The binder covers an exposed strand of a 5'-nucleotidase from the Klebsiella/Raoultella group, along with the helix beside it. All structures and outcomes here are computational predictions, not assay results.

Target: MGVLKDAPPDLVISGVNDGPNTGMAQVNSGTVSAAARAVRYGFPAIAASIGYRFTEEEMKNKWPSTHKYWPDSVDYVVSLVDKLNAAHKPGSPIMPQGAGLSINYPPLPSAEIKGVHYIENEQFPVPQIGYELLADGTAKQTMNPEAMKPAEGDNDSGWLNKGYITYTLFDGSWNAPHYQAQFEALLGK

Starting binder: AKAVVDDDGKIVGFSNEDEDDPDNKYELVFVVSPTFPHSSPVRITSDVLRAILENLPNAIVVLRPRR

Here is the predicted structure of the unmutated complex.
Amino acid sequence: MGVLKDAPPDLVISGVNDGPNTGMAQVNSGTVSAAARAVRYGFPAIAASIGYRFTEEEMKNKWPSTHKYWPDSVDYVVSLVDKLNAAHKPGSPIMPQGAGLSINYPPLPSAEIKGVHYIENEQFPVPQIGYELLADGTAKQTMNPEAMKPAEGDNDSGWLNKGYITYTLFDGSWNAPHYQAQFEALLGK
Amino acid sequence: AKAVVDDDGKIVGFSNEDEDDPDNKYELVFVVSPTFPHSSPVRITSDVLRAILENLPNAIVVLRPRR
């Protein structure tokens, strides 16, 4: 098998996903996980998602804005890939090798999108789901009501809710080496 | 290549038409989706990529740039 060849890596696109992958959803996401796996195998990768408008009417009607602006989100992703293709040096990767990009597209007409905002995935987001133990000993999955409110603040979910396309760059790793000094101090090293 | 669709507009395959079209900017190496996996390499335009992403939600698409 020629799996050890070092040819320039292809681009992996995972998406488009029905629903945002910001906040805690990024951690739980099959869409982002597929892109992260590709990055770990040495392929540059894009995970693409279209968000929700968090209102009672939208939830009741199964997110009509998301489906209405689905084609716009696809057009955006294709245009981005075309731009990257035109810009890269032939024979080089279309995106930096080892980089993943998670794109979240607001469910708005393109004319109402306020721009692109680079933002880290929120480190301590509101949990998306919980579990309730029932009287018969089984567990019921519940939706956290706070997670169904429109997001606010200077975080990925908040910028998406303000009408920005959000870009979160990632490397697919679970590393936080900047904590090493604190941990060594705790242990007397 | 051109997307082949069924009577409901769902992508069911790709034809080898227009393989020499200079707008074939990508080689489609691989597609996996919950509804229609495709694994045969074909040369595609941006419009075919758009059709894939629009009509195959949650797809995994592997592209090779041709330039």
């Amino acid at each position: 098998m020629g799996v050890l060849k070092d040819a320039p890596p292809d681009l992996v696109i995972s998406g488009v996903n029905d629903g945002p992958n910001t906040g805690m959803a990024q951690v739980n996401s099959g869409t982002v996980s597929a892109a992260a796996r590709a990055v770990r195998y040495g392929f540059p990768a894009i995970a693409a998602s279209i968000g929700y408008r968090f209102t009672e009417e939208e939830m009741k009607n199964k997110w009509p804005s998301t489906h209405k602006y689905w084609p716009d989100s696809v057009d955006y992703v294709v245009s981005l890939v075309d731009k990257l293709n035109a810009a890269h040096k032939p024979g080089s990767p279309i995106m930096p090798q080892g980089a993943g990009l998670s794109i979240n597209y607001p469910p708005l007409p393109s004319a109402e999108i306020k721009g692109v905002h680079y933002i880290e995935n929120e480190q301590f987001p509101v949990p998306q789901i919980g579990y309730e133990l029932l009287a018969d000993g089984t567990a019921k999955q519940t939706m956290n009501p706070e997670a169904m409110k429109p997001a606010e603040g200077d975080n990925d979910s908040g910028w998406l809710n303000k009408g920005y396309i959000t870009y979160t760059l990632f490397d697919g790793s679970w590393n936080a080496p900047h904590y090493q000094a604190q941990f060594e101090a705790l242990l007397g090293k | 290549a051109k997307a082949v669709v069924d009577d409901d507009g769902k992508i069911v395959g790709f034809s080898n038409e227009d393989e020499d079209d200079p707008d074939n900017k990508y080689e489609l190496v691989f597609v996996v989706s919950p509804t229609f996996p495709h694994s045969s390499p074909v040369r595609i335009t941006s419009d075919v990529l758009r059709a894939i992403l629009e009509n195959l939600p949650n797809a995994i698409v592997v592209l090779r740039p041709r330039r």

The binder's last strand pairs with target L11 to G15, while its helix lies against target W70 to D82. Each mutant is compared with the parent sequence, the best design so far. Changes are always in the binder, and the residues they contact are the target's.

## Mutant 1

K25->A + V62->W + P65->G. K25 grazes D82 and N85, while on the pairing strand V62 touches D10 and P65 touches I94. The set is predicted to be harmless, and the parent stays. W62 spreads over L4, P9, V12 and F43, and new backbone hydrogen bonds reach D10 and N85. Losing binder R64's salt bridge to D10 may offset these gains.

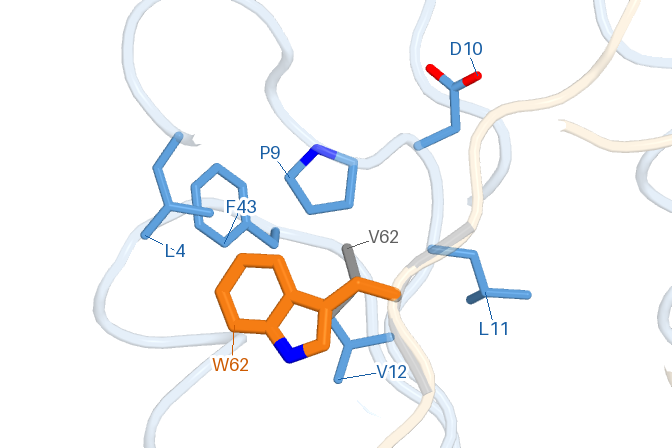
V62->W near target L4, P9, V12 and F43, with the old side chain gray, the new one orange and target residues blue. In every panel, a dashed line is a polar contact in that particular model; the text counts only contacts that most of the models share.

## Mutant 2

S39->E alters a strand residue with no steady target contact. It is predicted to be harmless, with no gain worth keeping. The glutamate finds no partner either.

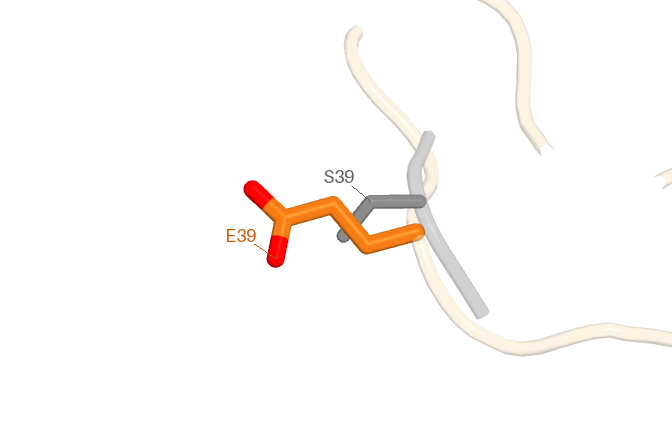
S39->E, with no target residue close enough to draw.

## Mutant 3

L49->Y + R64->Y + R67->K. Helix residue L49 rests on V78, R64 forms a salt bridge with D10, and terminal R67 brushes H88 and P90. The combination is predicted to be very harmful. No reliable bound arrangement emerges, so contacts cannot show which change is responsible.

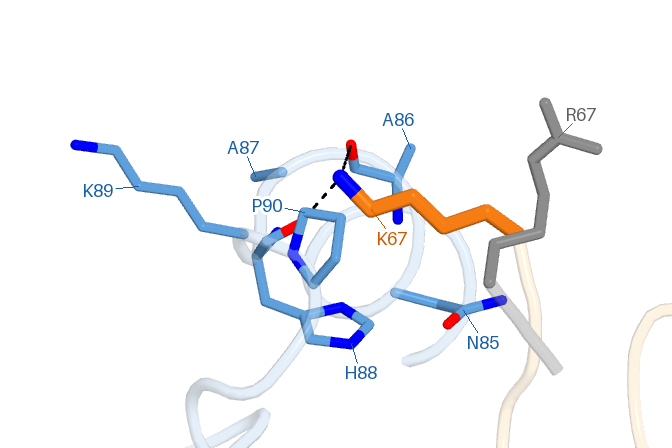
R67->K beside target N85, H88 and P90.

## Mutant 4

V29->L + P34->E + P65->L. V29 skims D10, loop residue P34 has no lasting contact, and P65 leans on I94. Together they are predicted to be helpful, giving a new parent. L29 reaches P9, and L65 nestles among D10, N85, H88 and I94, with a backbone hydrogen bond to D10. Binder V62 shifts onto P9 and V12. Broader packing plausibly outweighs the loss of R64's salt bridge, though no change is tested alone.

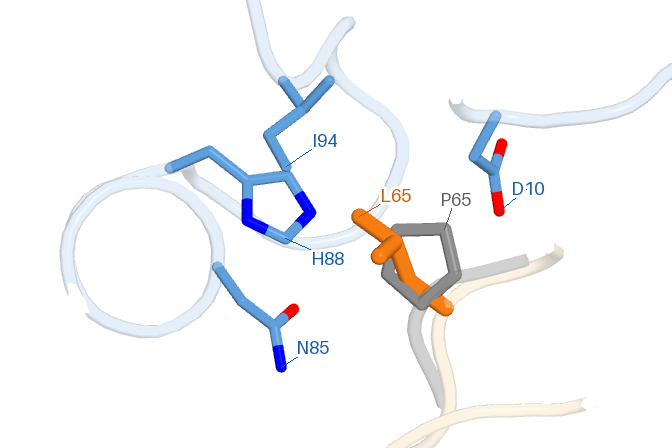
P65->L among target D10, N85, H88 and I94.

## Mutant 5

L29->I + F30->H + L63->M. L29 touches P9, F30 touches L4, and L63 pairs through its backbone with D10 and L11. Predicted to be harmless, this mutant leaves the parent in place. I29 keeps P9, and M63 keeps the pairing while adding side-chain contact with L11. H30 lets go of L4, so gains and losses may cancel.

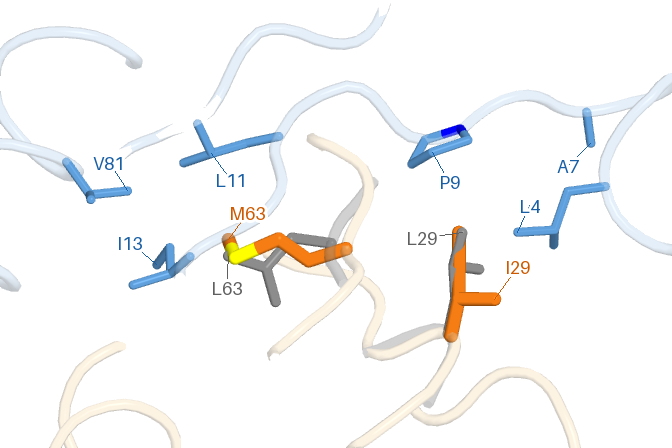
L63->M and L29->I near target P9, L11 and I13.

## Mutant 6

K25->Q + L29->Y + R50->H. K25 lies at the fringe of D82 and N85, L29 meets P9, and helix residue R50 covers V74 while forming a salt bridge with D75. This trio is predicted to be harmful. Q25 stays peripheral, and Y29 trades P9 for A7. H50 still hydrogen bonds to D75, but a mostly uncharged histidine probably suits that carboxylate less well.

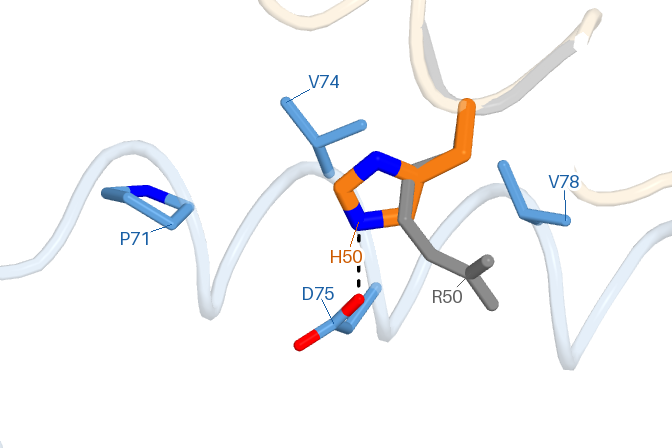
R50->H facing target V74, D75 and V78.

## Mutant 7

P37->R replaces a strand proline that has no steady target contact. The change is predicted to be helpful and joins the parent. R37 makes no steady contact either, but binder R67 now hydrogen bonds to the backbone of N85 and H88 and lies against P90. The benefit appears indirect, and the contacts do not explain how it arises.

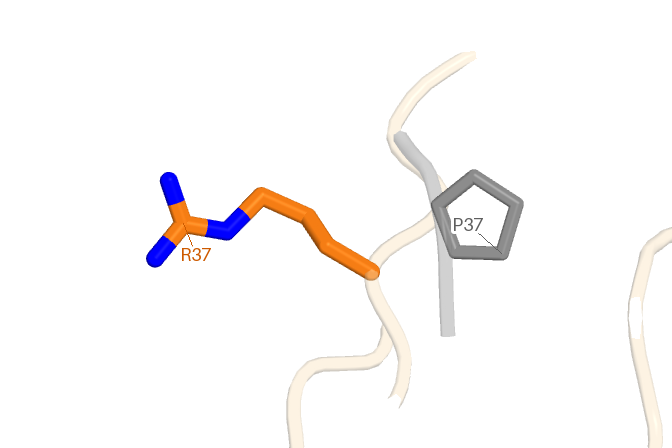
P37->R, with no target residue near enough to show.

## Mutant 8

P57->K + V62->Y + L65->V. Loop residue P57 sits on W70, V62 on P9 and V12, and L65 among D10, N85, H88 and I94. The result is predicted to be harmless, so the parent stands. K57 adds a salt bridge to D18 and Y62 reaches L4, but the shorter V65 gives up H88 and I94, perhaps evening things out.

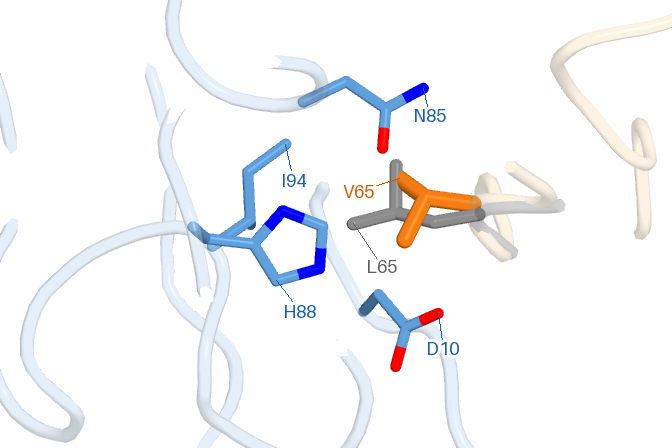
L65->V near target D10, N85, H88 and I94.

## Mutant 9

E54->D + A59->I + R67->M. Helix residue E54 contacts W70, P71 and V74, A59 pairs with G15, and R67 hydrogen bonds to N85 and H88. These changes are predicted to be strongly harmful. D54 retains only V74, and M67, whose side chain cannot donate hydrogen bonds, retains only P90. I59 still pairs, but neighboring binder N58 loses N17 and T31, possibly displaced by the added bulk.

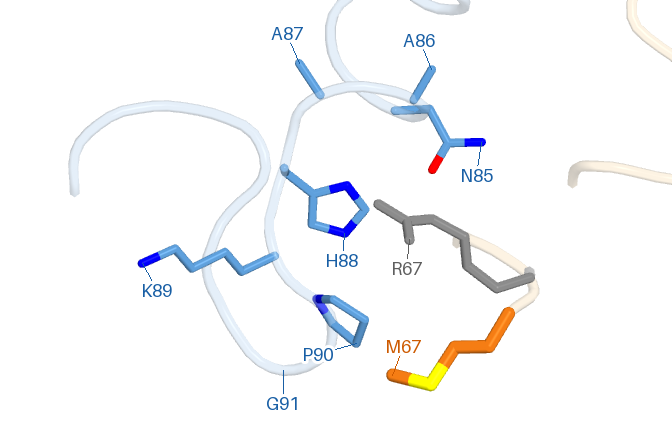
R67->M beside target N85, H88 and P90.

## Mutant 10

S39->E is tried on the current parent, where the serine still lacks a steady contact. Again it is predicted to be harmless and is not kept. E39 only brushes M1 and V3, apparently too lightly to matter.

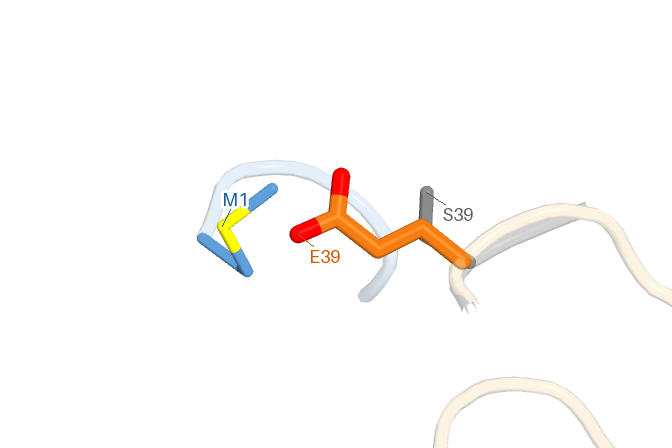
S39->E near target M1.

## Mutant 11

A59->L + V61->S + L65->E. A59 and V61 pair with G15 and I13, and L65 fills the space between D10, N85, H88 and I94. The mutant is predicted to be severely harmful. The pairing survives, and E65 hydrogen bonds to H88, but it gives up leucine's packing and puts negative charge beside D10, where repulsion is likely. With a larger residue at 59, binder N58 again loses N17 and T31.

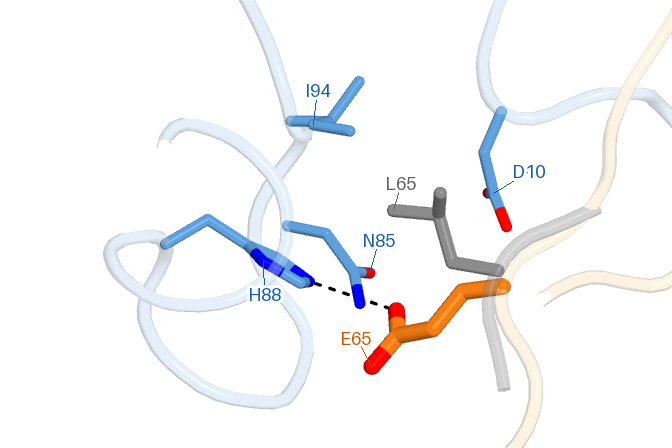
L65->E near target D10, N85, H88 and I94.

## Mutant 12

L49->V + L53->I + R64->W. On the helix, L49 touches V78 and L53 touches V74, while R64 lies along A7 and hydrogen bonds to its backbone. The package is predicted to be harmful. I53 adds I13 and W64 adds P9, but V49 hardly reaches V78 and binder R50 leaves V74. Looser packing between the helices may be the cost.

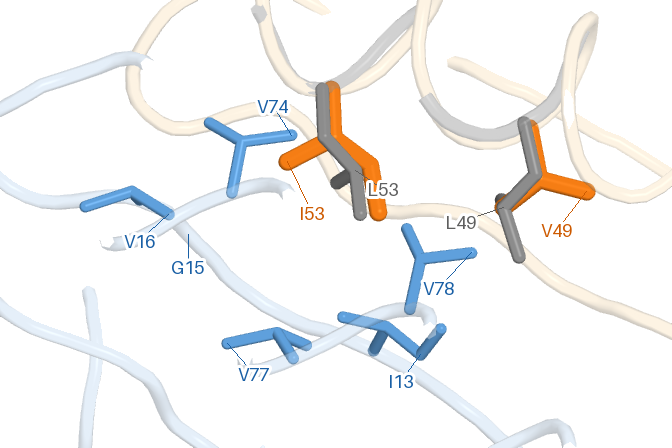
L53->I and L49->V facing target I13, V74 and V78.

## Mutant 13

Y26->S + R50->L + R67->K. Strand residue Y26 lies over V81 and N85 and hydrogen bonds to D82, R50 bridges to D75, and R67 grips N85, H88 and P90. Changing all three is predicted to be very harmful. S26 makes no steady contact, L50 cannot form a salt bridge, and K67 binds A86 and H88 but leaves P90. Losing the anchors on both target aspartates is a likely cause.

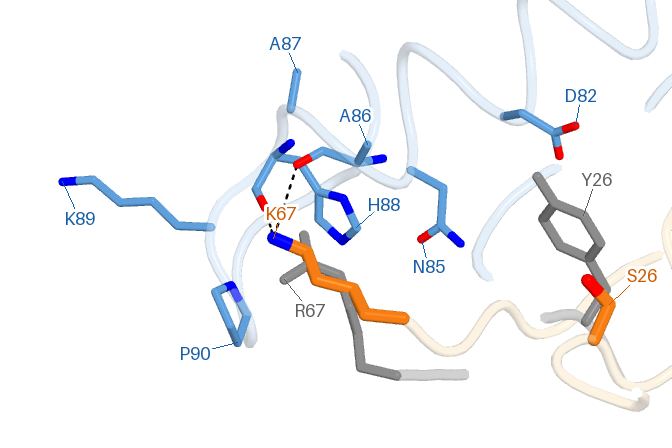
R67->K and Y26->S near target D82, N85, H88 and P90.

## Mutant 14

N16->D + V62->F + L65->V. Loop residue N16 has no steady contact, V62 meets P9 and V12, and L65 reaches D10, N85, H88 and I94. This set is predicted to be harmless, and the parent is retained. D16 finds no partner, and F62 covers the same residues as valine. V65 again drops H88 and I94, suggesting that those contacts are not essential.

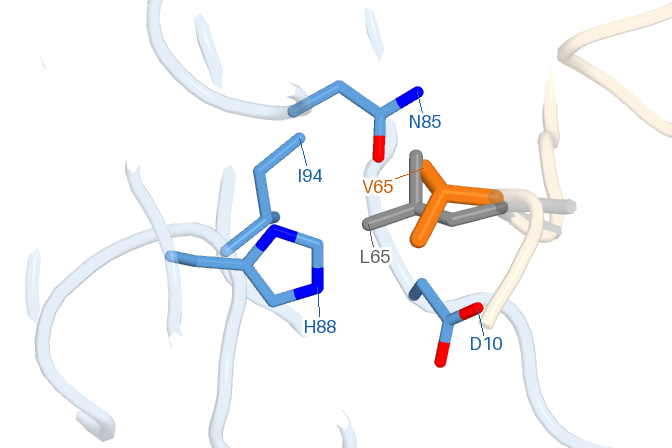
L65->V with target D10, N85, H88 and I94.

## Mutant 15

V5->Y + S40->G + V62->Y. Neither V5, on the first strand, nor loop residue S40 holds onto the target, while V62 rests on P9 and V12. The combination is predicted to be helpful and becomes the parent. Y5 and G40 make no steady contacts, but Y62 extends to M1 and L4, and binder L49 and L53 gain I13. Wider hydrophobic coverage may help, though Y62 brought no net gain with different companions in mutant 8.

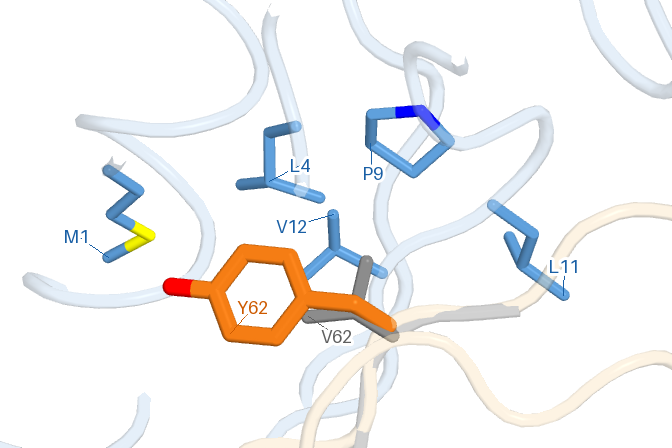
V62->Y against target M1, L4, P9 and V12.

## Mutant 16

N58->H + Y62->W + R64->W. Loop residue N58 contacts V16, N17 and T31, Y62 covers M1, L4, P9 and V12, and R64 touches A7 and P8. Jointly they are predicted to be harmful. H58 hydrogen bonds to N17 instead of T31, W62 exchanges M1 and L4 for F43, and W64 adds P9. The new contacts seemingly fail to repay those lost.

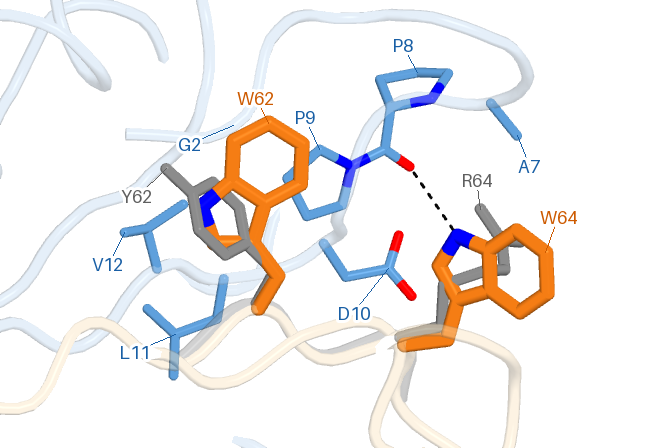
Y62->W and R64->W near target A7, P8, P9 and V12.

## What the target wants

The best design is mutant 15, which carries V5->Y + V29->L + P34->E + P37->R + S40->G + V62->Y + P65->L. It is predicted to be a large improvement on the start, with a confidently modelled interface.

Final binder: AKAVYDDDGKIVGFSNEDEDDPDNKYELLFVVSETFRHSGPVRITSDVLRAILENLPNAIVYLRLRR

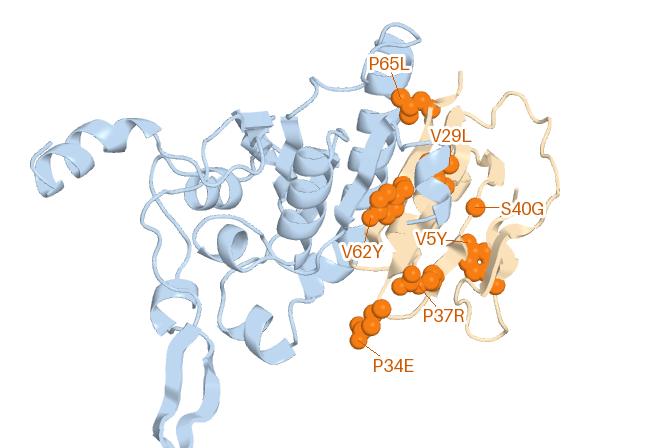
The final complex, with the target pale blue, the binder pale orange and side chains that differ from the start as orange spheres.

The predictions favor a binder whose residues 58 to 65 pair along target V16 to D10, with a small alanine at 59 and N58 reaching target T31. Hydrophobic side chains flank this pairing: tyrosine at 62 over target M1, L4, P9 and V12, leucine at 29 on target P9, and leucine at 65 toward target I94, although valine is tolerated there.

Against the target helix, they favor leucines at 49 and 53 for V78 and V74, glutamate at 54 beside P71, arginine at 50 for D75, and tyrosine at 26 for D82. Arginine at 67 holds the backbone just beyond, and arginine at 37 helps without a steady contact of its own.

The things to avoid are negative charge at 65 beside target D10, bulk at 59, aromatics at 64, and replacing binder Y26, L49, R50 or R67. Each of these warnings comes from mutants with several changes, so the individual blame remains an inference.